# Shaping a nanobody against a Mycobacteroides glutaredoxin domain

An arginine projects from a helix of the target, a glutaredoxin domain-containing protein from Mycobacteroides, placing a positive charge in an otherwise largely acidic site. All structures and binding effects described here are computed, not measured.

Target sequence: MRNPFHRGASVHSLPAPDCYQGRQIPVVYVQPGYPECRQTLDAFAAAGADIEIVDLSADKDARHDLKTCGYQHLPVVNTGRRIWAGHQPSRIQEFAENILEERSAS

Starting nanobody: EVQLVESGGGVVQPGGSLRLSCAASGFSISNRYLYWYRQAAGIERELIASIDNDDSAYYVDSVKGRFTISRDNSENTMYLQMNSLRAEDTGLYYCTAAELRRRGRSYILGLVYWGQGTLVTVSS

Here is the predicted structure of the unmutated complex.
Amino acid sequence: MRNPFHRGASVHSLPAPDCYQGRQIPVVYVQPGYPECRQTLDAFAAAGADIEIVDLSADKDARHDLKTCGYQHLPVVNTGRRIWAGHQPSRIQEFAENILEERSAS
Amino acid sequence: EVQLVESGGGVVQPGGSLRLSCAASGFSISNRYLYWYRQAAGIERELIASIDNDDSAYYVDSVKGRFTISRDNSENTMYLQMNSLRAEDTGLYYCTAAELRRRGRSYILGLVYWGQGTLVTVSS
């Protein structure tokens, strides 16, 4: 078989984060029962960031997208500039610092 | 018209207890994520406790086992029970409420409302 995937649709990548109030916000893919997911949500809250939450228990298309992209560890976070898996406080801190820089430029 | 007002702060000895209140007006705290933050002098504001819209609570390690977050929807008020207080618990305590806004199959969690804070001083 020489056609193992559909080339006419899209490249296998996670959707870009949507905009909210004129700003791209992080997308956090979560599933119930994973403590690292809550730790990540709370860390973004501590940074004062609005986020989009995708609950994989309720969204089969998102679950398929993560699987197709090879993500097996939760949470998965997409900030638009970076994508990572697992709870990574240093990545969240970097994001928070970029938000502060953007506000200072105004 | 929309407000969060913290109260219950004060001066207490080490080992003592305080109960902070966060009263909401102009909106309902039901179905919201609710948070307590604190800010000590010279330190960035830190999240210490949260409670989600299903009443599942989370605590940072430094307060776990000593602090309890709760809500009373009939009084439109959330609480932070603080026991076994230590000097390092001194600071300005803030409550926040987030909206969980549906967007298709996903949700936006936005930190929308903040209180002005209540001061807790733990000293001998």

Numbering is sequential along each chain, and residues belong to the binder unless marked as the target's. In the starting model, CDR2 surrounds target Arg38, while CDR1 and the framework lie against target Asp42, Ala45 and Ala46. CDR3 pairs its backbone with a target strand and reaches toward nearby acidic side chains. Each candidate is made from and compared with the working design, the best so far.

## CDR3 and its neighbours

Candidate 1 makes the change Ser50→Asn/Arg103→Tyr. Its predicted hold on the target is far looser. Ser50 hydrogen-bonds to target Arg38 and Asp42, and Arg103 forms salt bridges with target Asp18 and Glu52. Tyrosine cannot supply that charge, but the candidate has no reliable pose, and either replacement could be responsible.

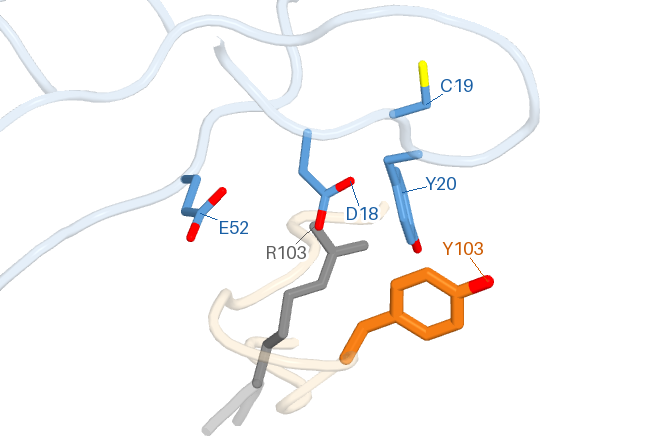
Arg103→Tyr laid onto the earlier pose near target Asp18, Cys19, Tyr20 and Glu52, with the old side chain gray, the new one orange and target residues blue. Only one of the repeated predictions is pictured each time, with dashes for its possible hydrogen bonds; the text follows the consensus of the predictions, so the two can differ.

Applied to the working design, Arg105→Lys/Leu109→Met is predicted to be roughly binding-neutral, and it is not kept. Met109 preserves leucine's backbone hydrogen bond to target Ile51 and its packing against target Ile51 and Ile53. Lys105 adds a salt bridge to target Asp61, perhaps offset by Leu111 losing contact with target Gly48 and Asp50.

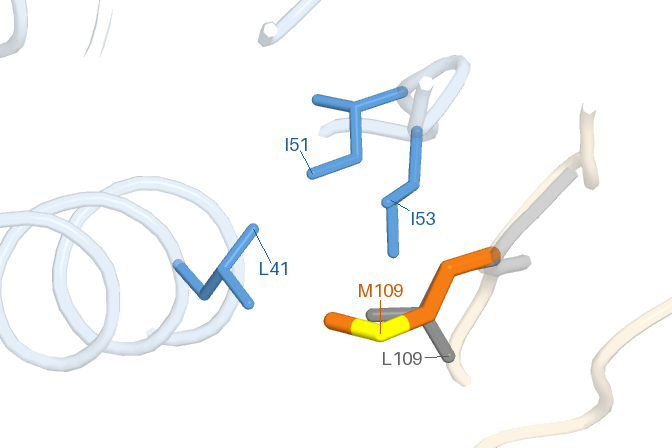
Leu109→Met beside target Leu41, Ile51 and Ile53.

With Arg103→Met/Leu109→Tyr applied, binding is expected to be greatly reduced. No convincing complex emerges. Methionine removes the charge facing target Asp18 and Glu52, while tyrosine may be too bulky for leucine's place against the strand.

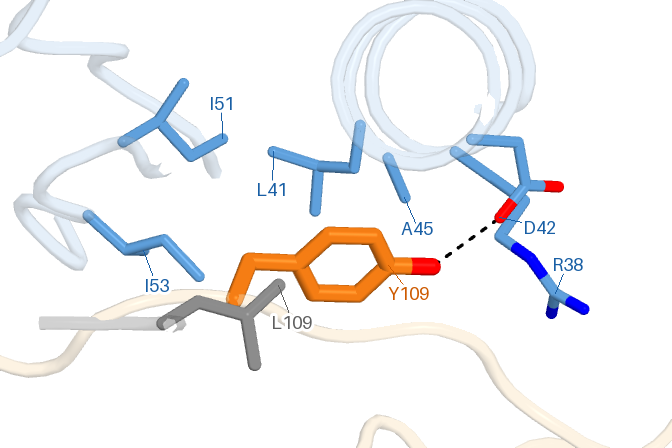
Leu109→Tyr among target Arg38, Leu41, Asp42, Ala45, Ile51 and Ile53.

Candidate 4 carries Tyr35→Glu/Arg101→Phe. Its computed hold is looser, and its placement uncertain. Glutamate swaps a ring resting on target Ala45 for a negative charge near target Asp42, and phenylalanine cannot reproduce Arg101's hydrogen bond to target Tyr20.

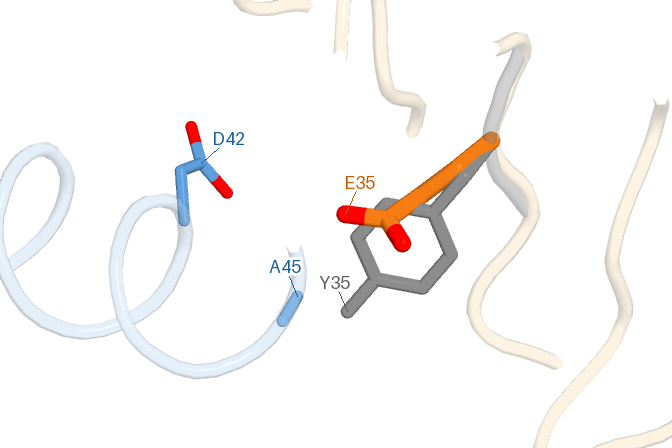
Tyr35→Glu laid onto the earlier pose beside target Asp42 and Ala45.

Applied to the working design, Arg103→Lys/Leu111→Ala strongly favors predicted binding, and both replacements are carried forward. Lys103 keeps the salt bridges to target Asp18 and Glu52 and now packs against the latter, giving up arginine's hydrogen bond to the backbone of target Cys19. Leu111 touched target Ala45 and Gly48 and hydrogen-bonded to target Asp50, whereas alanine only grazes that aspartate. Ile108 also leaves target Tyr20. Lysine may fit the acidic patch better, but these contacts do not explain so large a gain.

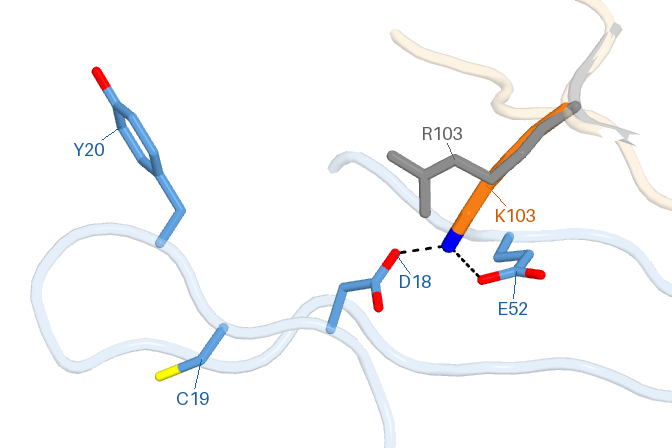
Arg103→Lys beside target Asp18, Cys19, Tyr20 and Glu52.

## CDR1 and the acidic patches

With Tyr33→Phe/Val112→Pro applied, modelled binding is reduced. Tyr33 only brushes target Leu41 and Ile53, and phenylalanine brushes just the former. Proline lightly meets target Ala45, where valine had no lasting contact. Nearby, Tyr37's hydrogen bond shifts from the backbone of target Ala45 to that of target Ala46, which Leu47 no longer touches. Ile108 and Ala111 gain packing, so the contacts give no clear cause.

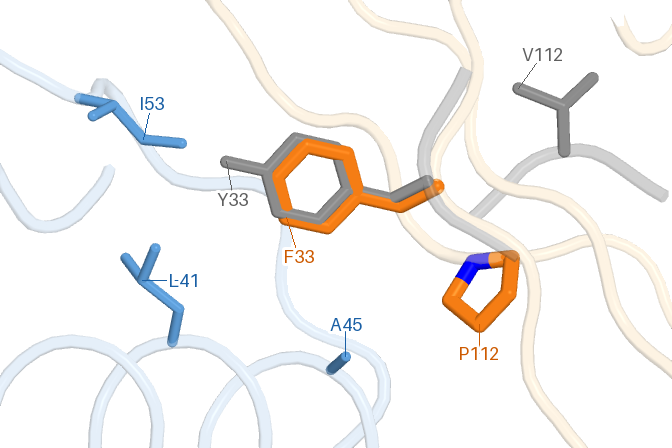
Tyr33→Phe/Val112→Pro with target Leu41, Ala45 and Ile53.

Candidate 7 introduces Tyr33→Phe/Lys103→Arg. The predicted hold is looser. Phe33 packs against target Leu41, but the restored arginine bonds to the backbone of target Cys19 without making lysine's salt bridges, a plausible cost. Tyr37 and Leu47 also lose contacts with the helix.

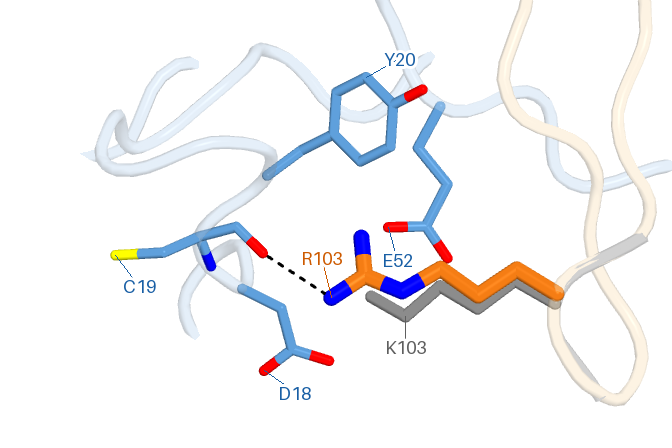
Lys103→Arg beside target Asp18, Cys19, Tyr20 and Glu52.

Applied to the working design, Tyr35→Lys/Ser50→Asn strongly disfavors computed binding, leaving no dependable pose. Lysine lacks the ring that covers target Ala45, and asparagine may be too large to copy serine's hydrogen bonds to target Arg38 and Asp42.

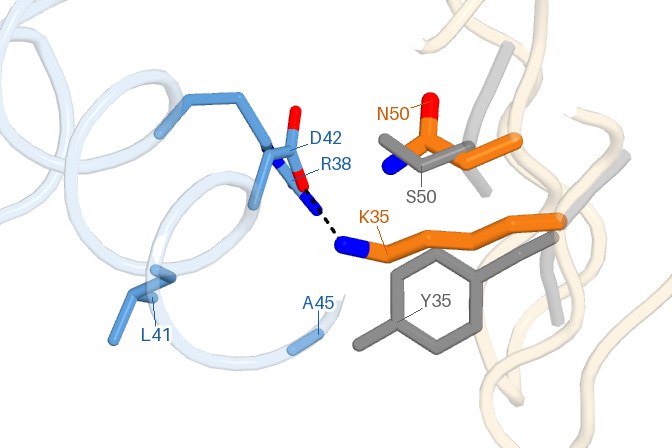
Tyr35→Lys/Ser50→Asn with target Arg38, Leu41, Asp42 and Ala45.

With Arg105→His/Ser106→Asp applied, binding is predicted to fall sharply. In the working design, Arg105 forms salt bridges with target Asp59 and Asp61, and Ser106 hydrogen-bonds to target Glu52. The new arrangement is unresolved, but histidine is mostly neutral, and aspartate would probably repel that glutamate.

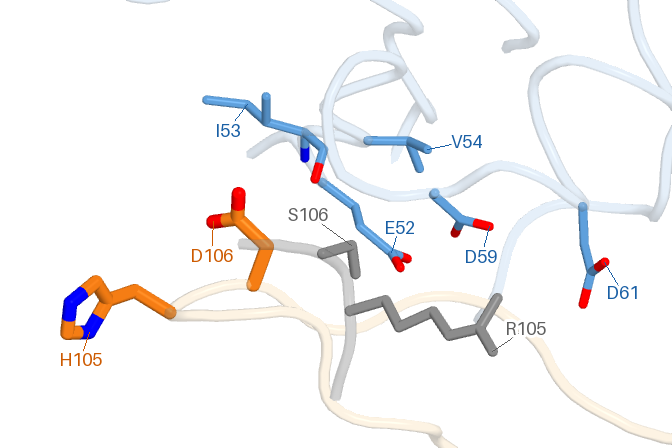
Arg105→His/Ser106→Asp with target Glu52, Ile53, Val54, Asp59 and Asp61.

Candidate 10 combines Tyr33→Glu/Lys103→Arg. Its modelled hold is far looser, with no trustworthy pose. The same arginine costs less alongside Phe33, suggesting that a carboxylate suits the hydrophobic surroundings of target Leu41 and Ile53 less well than a ring does.

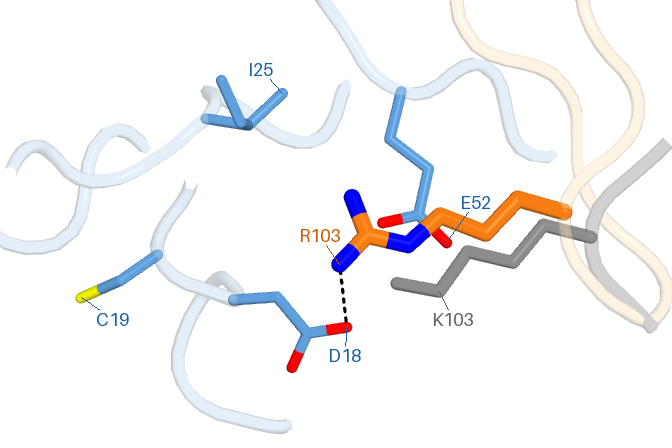
Lys103→Arg near target Asp18, Cys19, Ile25 and Glu52.

## Along the target strand

Applied to the working design, Ser50→Asp/Leu109→Val is expected to disfavor binding heavily. The binder cannot be placed with confidence. Aspartate could attract target Arg38 but also repel target Asp42, while the shorter, branched valine may lose leucine's reach to target Ile53.

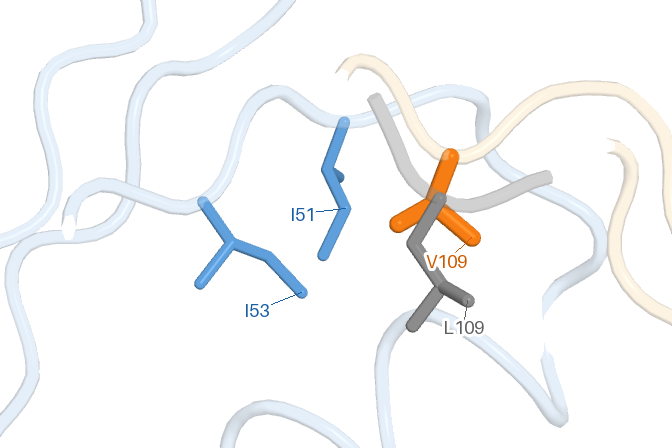
Leu109→Val beside target Ile51 and Ile53.

With Arg105→Gly/Ser106→Gly applied, predicted binding is greatly reduced and the pose is doubtful. The side chains that engage target Asp59, Asp61, Glu52 and Val54 are gone. Consecutive glycines may also loosen the loop just before Tyr107 pairs with the backbone of target Ile53.

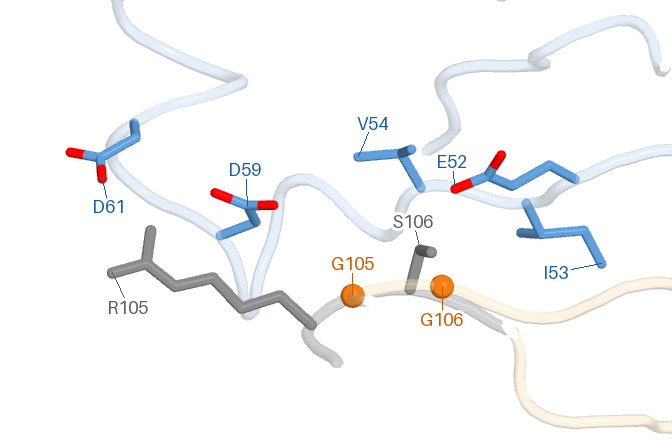
Arg105→Gly/Ser106→Gly with target Glu52, Ile53, Val54, Asp59 and Asp61.

Candidate 13 carries Ser106→Leu/Ile108→Thr. The computed hold is far looser, without a settled pose. Both original residues lean on target Glu52. Leucine has no hydroxyl to bond with its carboxylate, and threonine offers less hydrophobic surface than isoleucine.

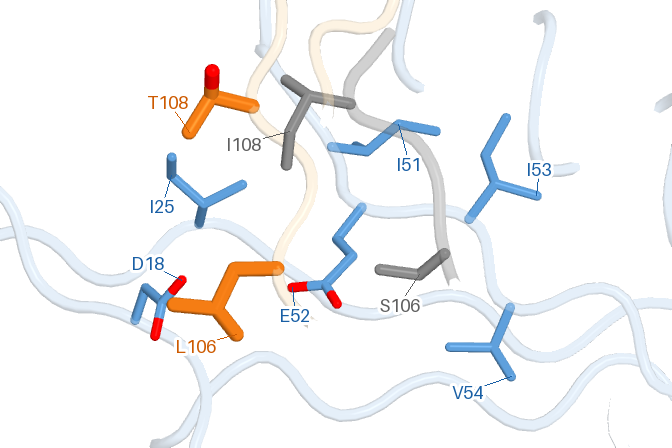
Ser106→Leu/Ile108→Thr laid onto the earlier pose near target Asp18, Ile25 and Ile51 through Val54.

## Around target Arg38 and along its helix

Applied to the working design, Ser50→Gln/Asp52→Pro strongly disfavors modelled binding. No reliable complex results. Proline removes Asp52's salt bridge to target Arg38 and may reshape CDR2, while glutamine needs more room than serine.

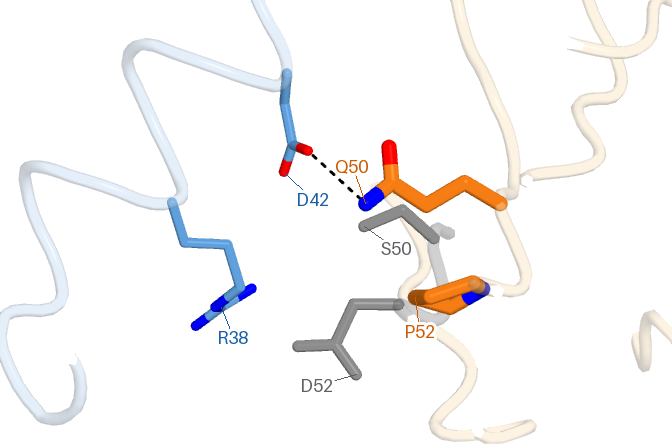
Ser50→Gln/Asp52→Pro beside target Arg38 and Asp42.

With Ser50→Glu/Ala57→Gln applied, binding is expected to drop steeply, and the geometry is uncertain. Ala57 hardly reaches target Arg38, so suspicion falls on the larger, acidic residue near target Asp42, though Ser50 is never replaced alone.

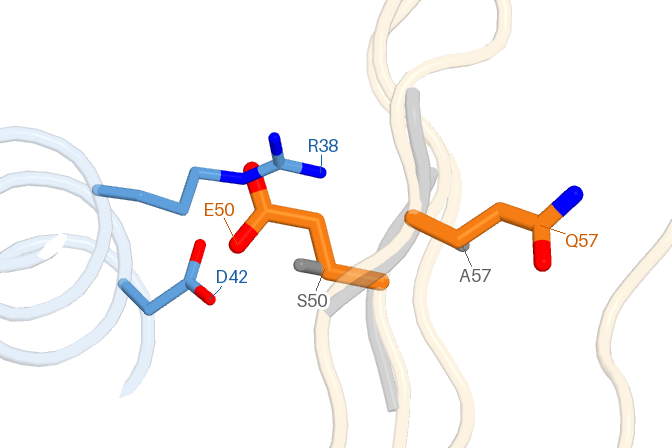
Ser50→Glu/Ala57→Gln laid onto the earlier pose beside target Arg38 and Asp42.

Candidate 16 makes the change Asp52→Glu/Ser56→Lys. Its predicted hold is far looser, with no credible placement. Glutamate keeps the charge but may overshoot the salt bridge to target Arg38. Ser56 bonds to that arginine through its backbone, so lysine there could bring like charges together.

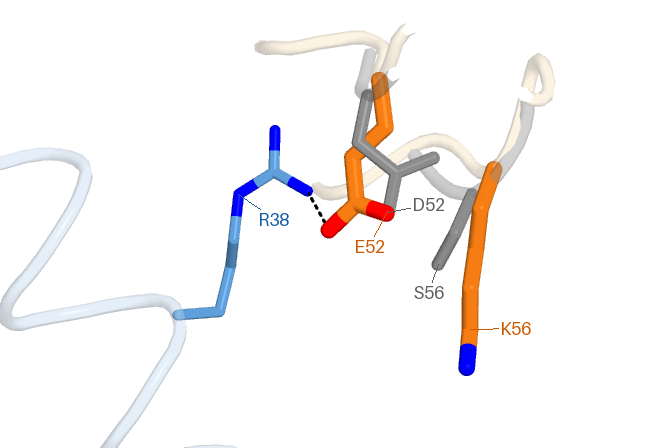
Asp52→Glu/Ser56→Lys around target Arg38.

Applied to the working design, Tyr58→Ala/Arg105→Gly greatly disfavors computed binding. Ala58 still touches target Arg38 but loses tyrosine's packing and hydrogen bond with target Gln39. Gly105 merely skims target Asp59, and the salt bridges to target Asp59 and Asp61 disappear. Either loss may contribute.

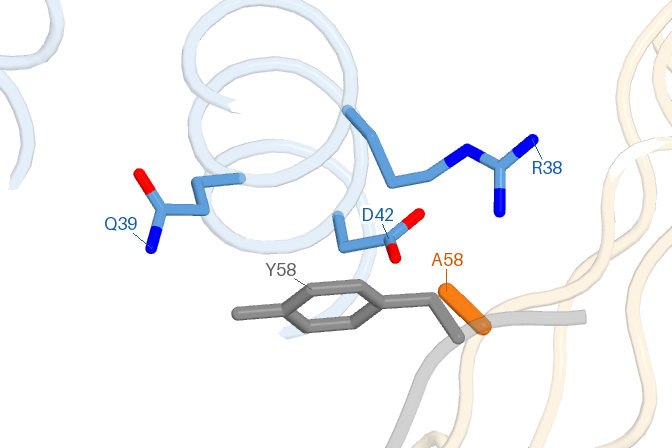
Tyr58→Ala beside target Arg38, Gln39 and Asp42.

With Arg32→Ala/Val112→Pro applied, predicted binding is enhanced, and this candidate becomes the working design. Position 32 has no stable target contact before or after, whereas Pro112, unlike valine, rests against target Ala45 and Gly48. Tyr35 gains packing with target Asp42, Ile108 returns to target Tyr20, and Ala111's backbone bonds to target Asp50, although Tyr37, Leu47 and Arg105 give up some contact. Proline may help seat CDR3, but it also appears with Tyr33→Phe in a poorer candidate, so it cannot take sole credit.

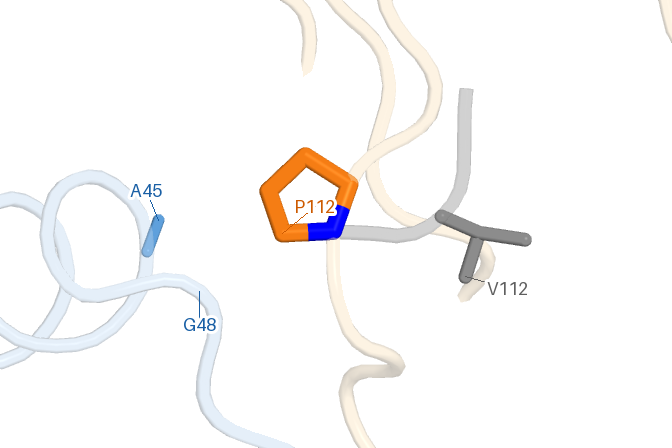
Val112→Pro beside target Ala45 and Gly48, with the old binder laid onto the new pose.

## The whole interface

The best design overall carries Arg32→Ala/Arg103→Lys/Leu111→Ala/Val112→Pro. It is predicted to bind far better than the start, with a confidently modelled interface.

Final nanobody: EVQLVESGGGVVQPGGSLRLSCAASGFSISNAYLYWYRQAAGIERELIASIDNDDSAYYVDSVKGRFTISRDNSENTMYLQMNSLRAEDTGLYYCTAAELRRKGRSYILGAPYWGQGTLVTVSS

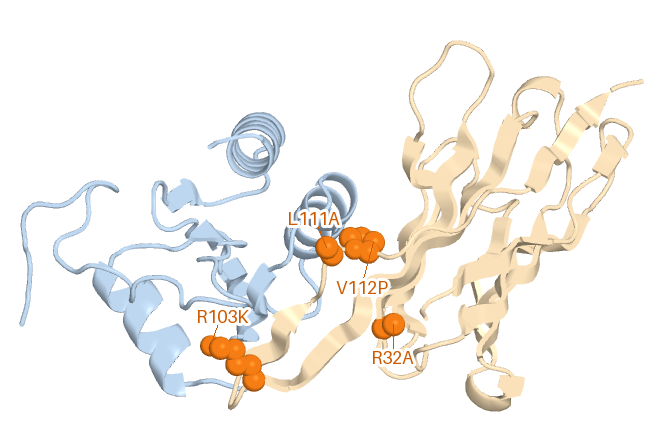
The final complex, with the target pale blue, the binder pale orange and side chains that differ from the start as orange spheres.

Because the replacements come in pairs, preferences at single positions remain inferences. Around target Arg38, the predictions favor a small hydroxyl at binder position 50, aspartate at 52, serine at 56 and tyrosine at 58, with Tyr35, Tyr37 and Leu47 covering the adjoining helix.

In CDR3, they favor positive charges facing the acidic patches: lysine at 103, and arginine or perhaps lysine at 105. Ser106 and Ile108 engage target Glu52, while Tyr107 and Leu109 pair with the strand's backbone. Methionine appears tolerable at 109, and alanine and proline suit 111 and 112 in the final combination.

The predictions argue against enlarging Ser50, putting positive charge beside target Arg38, removing the charge at 103 or 105, or placing acidic residues at 33, 35 or 106.